Client: What stands out about this site on the target, a sigma factor-like helix-turn-helix DNA-binding protein from Acidithiobacillus?

Consultant: A helical tryptophan, offering a broad aromatic face among strands and loops. Every structure here is a model, and every verdict on binding is a prediction drawn from it, not a measurement.

Client: The target sequence is: MTLIPIKSQTAEPREITMERLYRQGETLAQVGDKFGLTRERVRQILKERGVSKDQGGEALQAARRKEQKERTRQQRRQARQEYLAEWCLQALGCTIDEAVRINGGKPITRQRSCRPNGSAYDKYLGIRNQVLLKNRTAYLSLPDWHQAWVRSGHWEDGPGHGWCLIKIDPQKPWELNNVHVVRAGSWIKRGKS

The starting design, a 63-residue minibinder, is: SKNFSKDQQHALMIIEHIIEALREKGKDEKADEAEKILQSAKDKNLPVSEIYAKAQEVFEMLQ

Predicted structure:
Amino acid sequence: MTLIPIKSQTAEPREITMERLYRQGETLAQVGDKFGLTRERVRQILKERGVSKDQGGEALQAARRKEQKERTRQQRRQARQEYLAEWCLQALGCTIDEAVRINGGKPITRQRSCRPNGSAYDKYLGIRNQVLLKNRTAYLSLPDWHQAWVRSGHWEDGPGHGWCLIKIDPQKPWELNNVHVVRAGSWIKRGKS
Amino acid sequence: SKNFSKDQQHALMIIEHIIEALREKGKDEKADEAEKILQSAKDKNLPVSEIYAKAQEVFEMLQ
Repeated sequence: MTLIPIKSQTAEPREITMERLYRQGETLAQVGDKFGLTRERVRQILKERGVSKDQGGEALQAARRKEQKERTRQQRRQARQEYLAEWCLQALGCTIDEAVRINGGKPITRQRSCRPNGSAYDKYLGIRNQVLLKNRTAYLSLPDWHQAWVRSGHWEDGPGHGWCLIKIDPQKPWELNNVHVVRAGSWIKRGKS
Repeated sequence: SKNFSKDQQHALMIIEHIIEALREKGKDEKADEAEKILQSAKDKNLPVSEIYAKAQEVFEMLQ
């Protein structure tokens, strides 16, 4: 009959304490520092107790770092989305979802100059920026601009294709009740006769 | 033909465009009413601000 060696005379043998610390996330080196043992000796003791390296220590710390990286990535993505949403409300007078719907389901950006296209959204930004810069006055919100074009029947052929949106009374602001879509050439008086 | 200022001509032309839109939508009774408004504004030589007020009145017919 072979007696099992008694490993400790205390209430908790050191091997049990070492396992508990490792399972709580301490590395082999950290456990070793507490017991005056090398990292390798701690690994051997825990292996003898059936504790695999996946059950604590370095594996648990690596999992925590991976989770933190993912959490940081999500926070950055959310911050970018919140910034764009705030800009949409201030600049366009609508939500991102409303702007995307008006843009035919396509993503929107803050800057028109990044793309060499003729989308209705890009034309709106160009006109709005020109009115803000040249006339130093507020322009229509994106939804009101869209509605003015839709009610005219010329949304599809649409902004910048022989039609333009004008104020009815130039002394009143850019408002849905003060704008009308006309043929571009008809706005200019014919020559003197 | 009468001589209207550039601003008067601009305001009268807006009324003309709204009348065209009324015709395109088939609102011929409203378009006829708007034509009377246009002709009256011309005949009375209304000041620019009053022609713009008439343009707003005609625009409301389009709604």

How do they meet?

Consultant: The binder's first helix lies against that tryptophan, W187, and the target's I168, H180, V182 and S186. Its third helix meets the target loop residues I168 to P170, N177 and N178.

Client: In that third helix, Y52 rests on the target's I168, D169 and P170. Is predicted binding gained or reduced with Y52N?

Consultant: Reduced, and the candidate has no reliable pose. Asparagine is probably too small and polar to replace an aromatic ring covering the loop's isoleucine and proline.

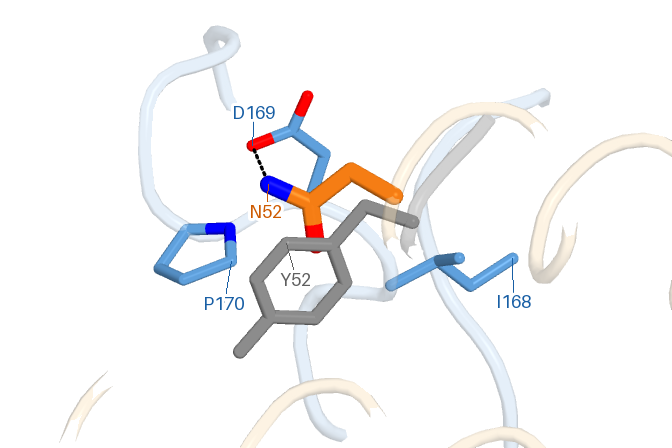
Y52N beside target I168, D169 and P170, with the old side chain gray, the new one orange and the target's residues blue. Here and below, any dashes link polar atoms that lie close in one sampled model; the description keeps to bonds found in a majority of the models.

Client: The binder's I18, in the first helix, leans on the target's H180. How does I18M fare against the best design so far?

Consultant: About equally, by prediction. Methionine keeps H180 and reaches the target's I168, but the binder's Q56 loses its packing on I168 and its hydrogen bond to N178. The gain and losses may cancel.

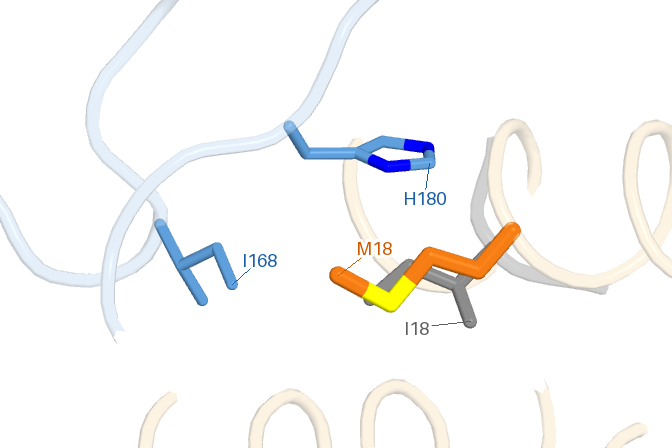
I18M with target I168 and H180.

Client: A55, in the binder's third helix, only grazes the target's I168. Could A55F give a tighter hold?

Consultant: No, a far looser hold is predicted, with no dependable placement. There is probably too little room for a phenyl ring between the helix and the target loop.

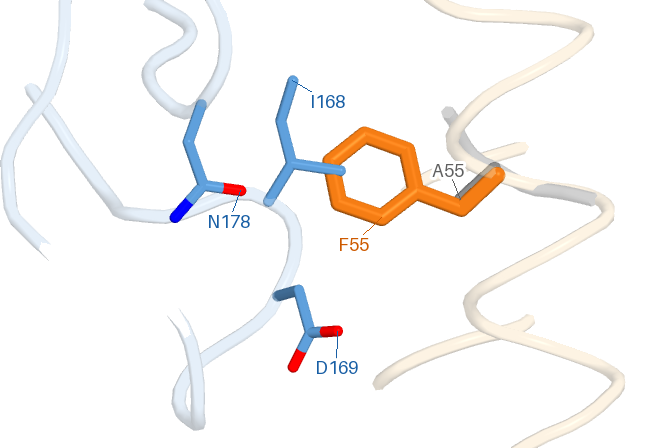
A55F laid onto the earlier design's pose, with target I168, D169 and N178.

Client: The binder's I14 sits against both I168 and W187 of the target. Does I14G bind less well than the best design so far?

Consultant: Yes, less well in the prediction, and its pose is uncertain. Glycine removes the hydrophobic side chain between those residues and tends to destabilize helices. Either could explain the loss.

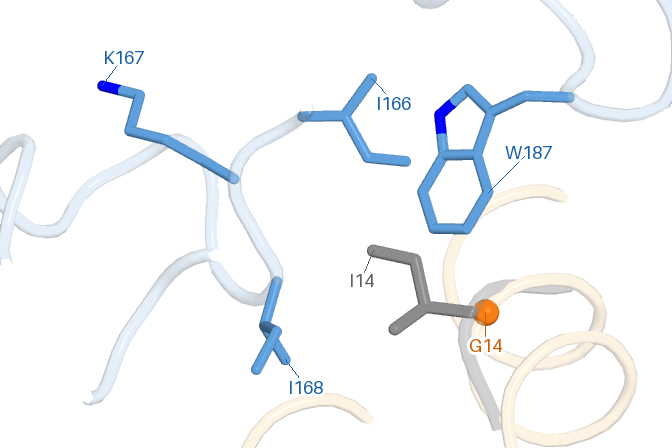
I14G with target I166, K167, I168 and W187.

Client: Next door, the binder's M13 lies on the target's W187. Is computed binding gained or reduced with M13R?

Consultant: Neither; it's about unchanged. Arginine only brushes the target's S186, W187 and R190. Since the lighter contact costs so little, close packing here may be dispensable. M13 stays.

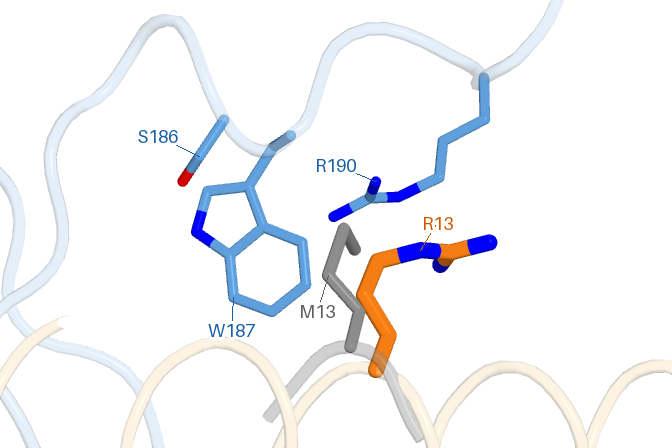
M13R near target S186, W187 and R190.

Client: Back to the binder's I18, on the target's H180. How does I18F fare?

Consultant: It is predicted to fare worse, and no convincing pose emerges. Isoleucine and flexible methionine both fit here, so the likely trouble is the ring's width and rigidity.

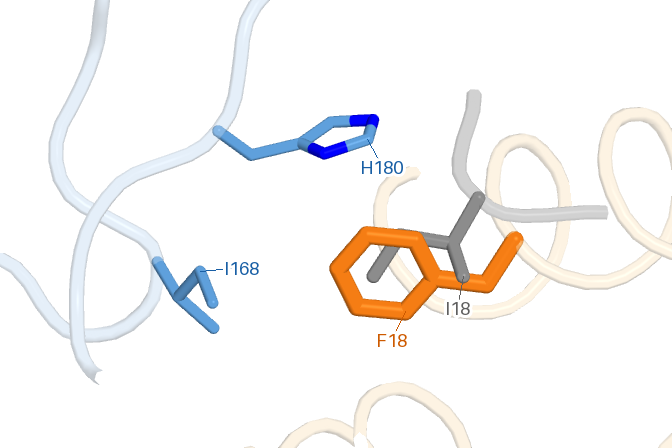
I18F with target I168 and H180.

Client: A turn further along, the binder's A21 makes glancing contact with the target's H180. Could A21I tighten the hold?

Consultant: No, the modelled hold is much looser, without a trustworthy pose. Branched isoleucine may push the helix off the target strand. A light contact doesn't necessarily mean spare room.

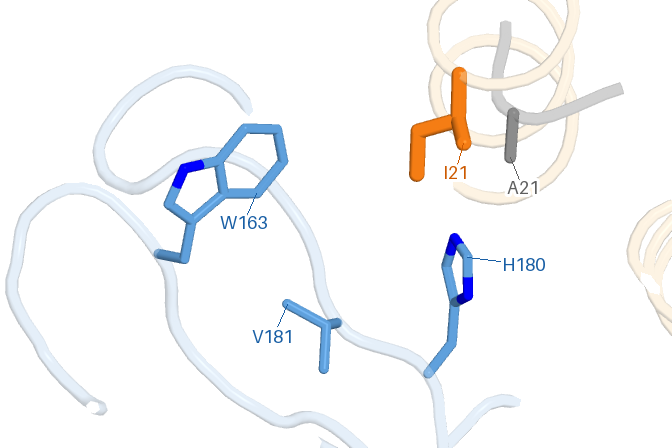
A21I near target W163, H180 and V181.

Client: Consider A55K, again at the binder alanine that skims the target's I168. Does it bind less well?

Consultant: Yes, far less well by prediction, with no settled pose. Lysine and phenylalanine differ greatly in chemistry but both outsize alanine, which suggests that space is the constraint.

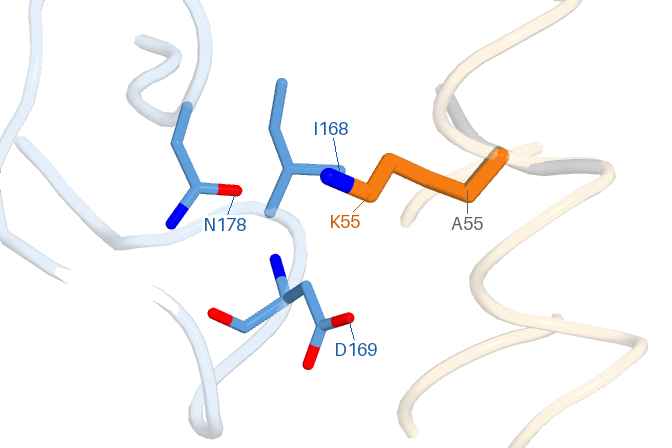
A55K laid onto the earlier design's pose, with target I168, D169 and N178.

Client: H17, in the binder's first helix, contacts the target's V182 and S186, hydrogen bonding to the serine. Is predicted binding gained or reduced with H17A?

Consultant: Gained, and this becomes the best design so far. Alanine keeps V182 and gives up S186 altogether. Perhaps the smaller, helix-favoring residue seats the helix more comfortably, outweighing the hydrogen bond. Later candidates carry H17A.

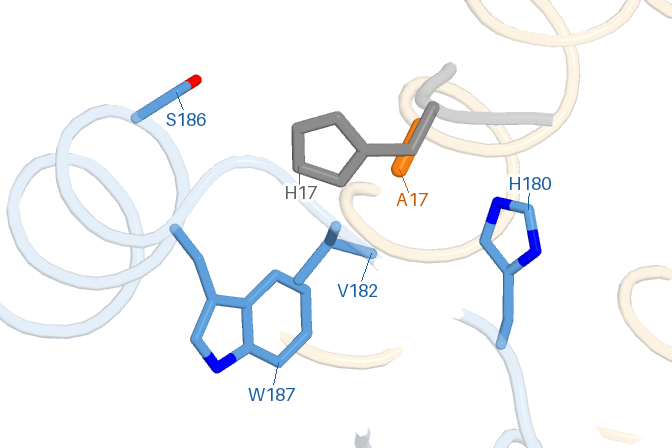
H17A with target H180, V182, S186 and W187.

Client: The binder's Q9, early in that helix, has no lasting contact with the target. How does Q9R fare against the H17A design?

Consultant: About equally in the model. Arginine finds no steady partner either, so the added charge seems to have nothing to act on. Q9 stays.

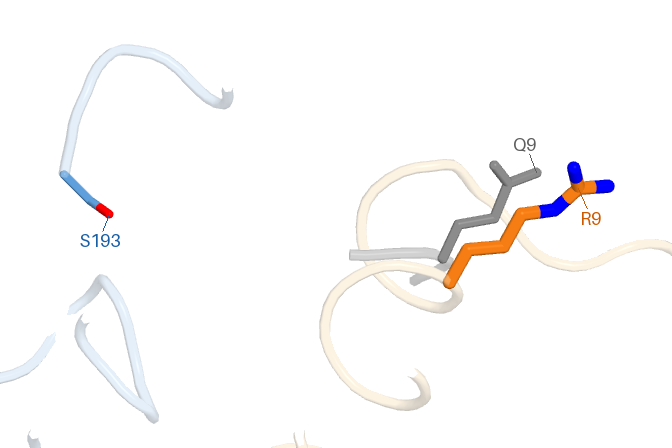
Q9R near target S193.

Client: F59, in the binder's third helix, now nestles against the target's R151, I168 and N177. Could F59Y give a tighter hold?

Consultant: No, a much looser one is expected, and the pose is unreliable. Tyrosine adds only a hydroxyl, but in a snug pocket that group could clash or be buried without a hydrogen-bond partner.

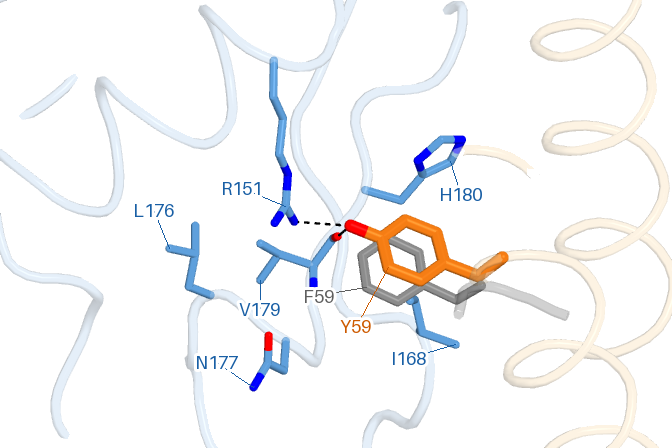
F59Y with target R151, I168, L176, N177, V179 and H180.

Client: The binder's K6, near the start of the first helix, makes no consistent target contact. Does K6L bind less well?

Consultant: Yes, the prediction is weaker. Leucine just grazes the target's K192, which doesn't explain the drop. A hydrophobic side chain may be ill suited to this apparently exposed spot.

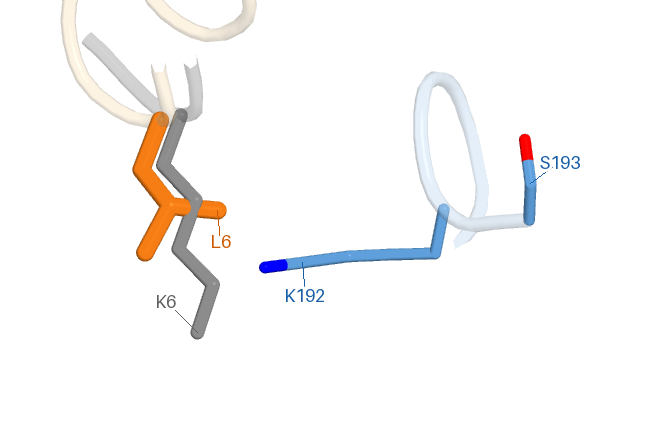
K6L near target K192 and S193.

Client: The binder's H10 rests on the target's W187. Is computed binding gained or reduced with H10Q?

Consultant: Neither; it's essentially unchanged. Glutamine also lies against W187, suggesting that this contact doesn't need a ring. The mutation isn't kept.

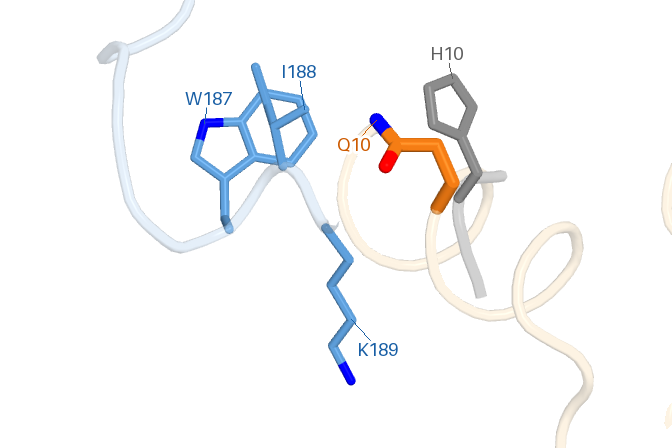
H10Q with target W187, I188 and K189.

Client: How does K6H fare, replacing the same binder lysine that has no steady partner?

Consultant: About equally, by prediction, and histidine stays out of contact too. Set beside leucine, this suggests that polarity matters more here than a full positive charge.

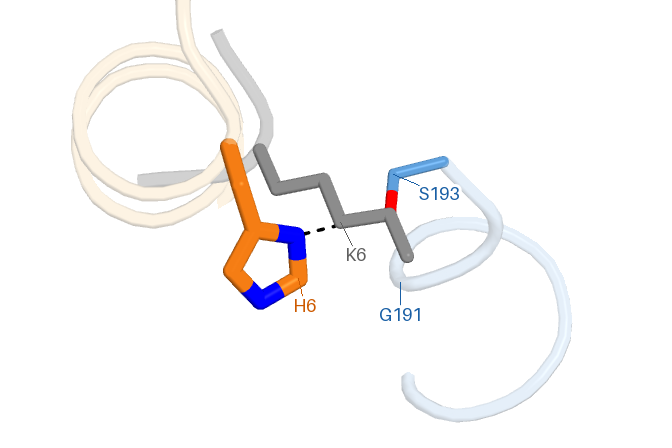
K6H near target G191 and S193.

Client: Returning to the binder's I14, against the target's I168 and W187, could I14V give a tighter hold?

Consultant: Yes, a tighter hold is predicted, so I14V joins H17A in the best design so far. Valine keeps I168 but loses W187 in this model. Given the glycine result, the position seems to need a hydrophobic side chain, with valine perhaps fitting more easily than isoleucine.

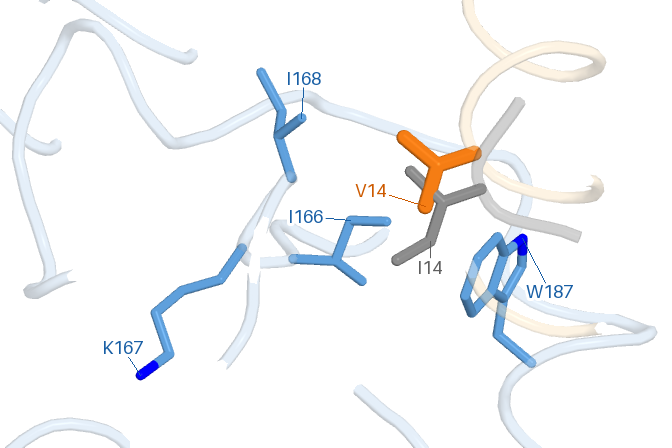
I14V with target I166, K167, I168 and W187.

Client: And H10R, at the binder histidine lying on the target's W187? Does it bind less well than that design?

Consultant: No, it is predicted to bind better, and it is carried forward. Arginine packs on the target's W187 and P170 and hydrogen bonds to the backbone of K167, I168 and S193. Elsewhere, the binder's E16 gains a salt bridge to the target's R190, while Q56 loses its I168 packing and its hydrogen bond to N178. Glutamine brought no gain here, so arginine's reach and hydrogen-bond donors are the likely advantage.

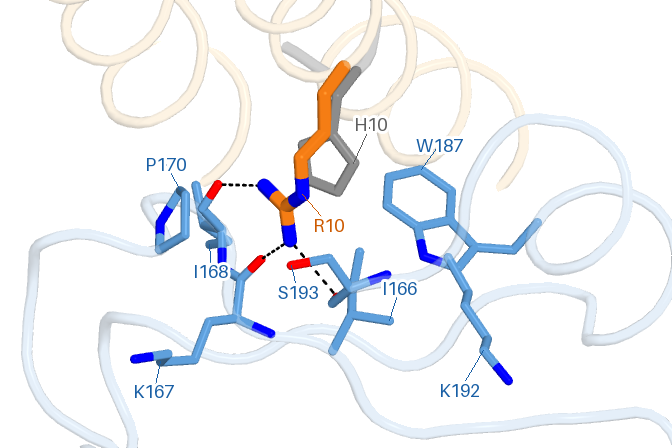
H10R with target K167, I168, P170, W187 and S193.

Client: The binder's Q56, in the third helix, now hydrogen bonds to the backbone of the target's N177. Is predicted binding gained or reduced with Q56H?

Consultant: Neither; it's about the same. Histidine keeps that bond, packs on the target's I168 and N178, and hydrogen bonds to N178. Why this brings no benefit is unclear from the contacts. Q56 stays.

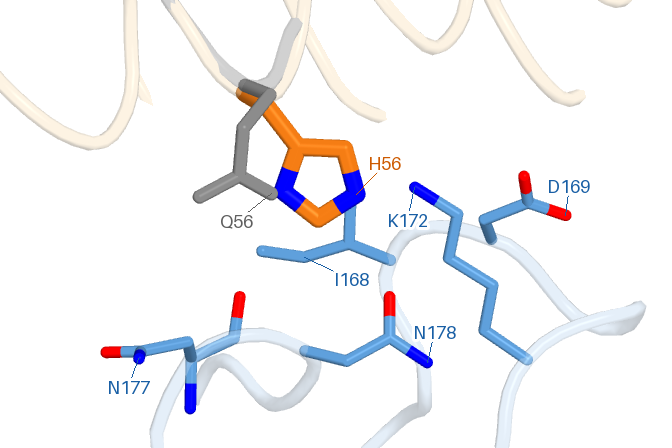
Q56H with target I168, D169, N177 and N178.

Client: M61, near the end of the binder's third helix, has no stable target contact. How does M61L fare?

Consultant: About equally in the prediction. Leucine doesn't engage the target either, as one might expect from a conservative swap away from the interface. It isn't kept.

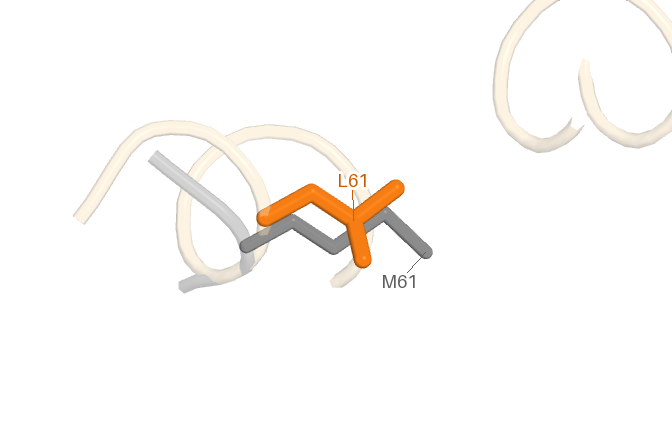
M61L, with no target residue close enough to be drawn.

Client: Which design is best overall?

Consultant: The one combining H17A, I14V and H10R. It is predicted to bind far better than the start, with a confidently modelled interface. Its sequence is: SKNFSKDQQRALMVIEAIIEALREKGKDEKADEAEKILQSAKDKNLPVSEIYAKAQEVFEMLQ

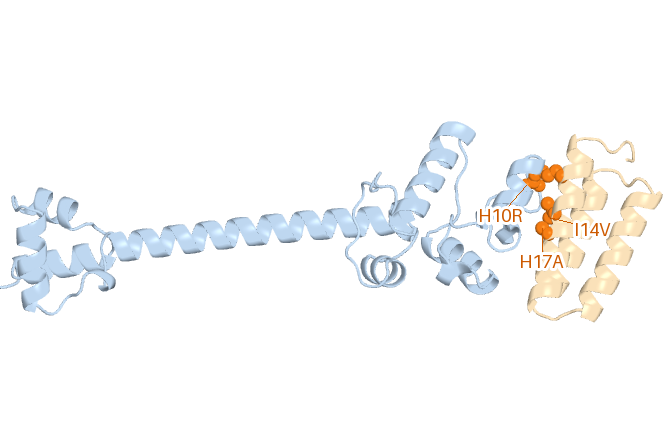
The final complex, with the target pale blue, the binder pale orange and the side chains that differ from the start as orange spheres.

Client: So what does this target want from a binder?

Consultant: The predictions favor close, uncrowded packing around the target's I168 and W187. On the binder's first helix, that means arginine at 10 to reach the target backbone, valine at 14, which touches both I168 and W187 in the final model, and alanine at 17 against V182. Position 18, on H180, takes isoleucine or methionine. On the third helix, the predictions favor keeping Y52 over the I168 to P170 loop and F59 against R151, I168 and N177.

Around that core, the binder's E16 pairs with the target's R190, E20 and E24 pair with R183, and K25 hydrogen bonds to the R151 backbone, though no candidate tests these residues. Binder positions 9, 13, 56 and 61 tolerate the substitutions tried.

The predictions argue against enlarging the binder's A21 or A55, stripping the side chain from 14, swapping the ring at 52 for a small polar group, putting a ring at 18, adding a hydroxyl at 59 or placing leucine at 6. Here, fit appears to matter more than simply adding contacts.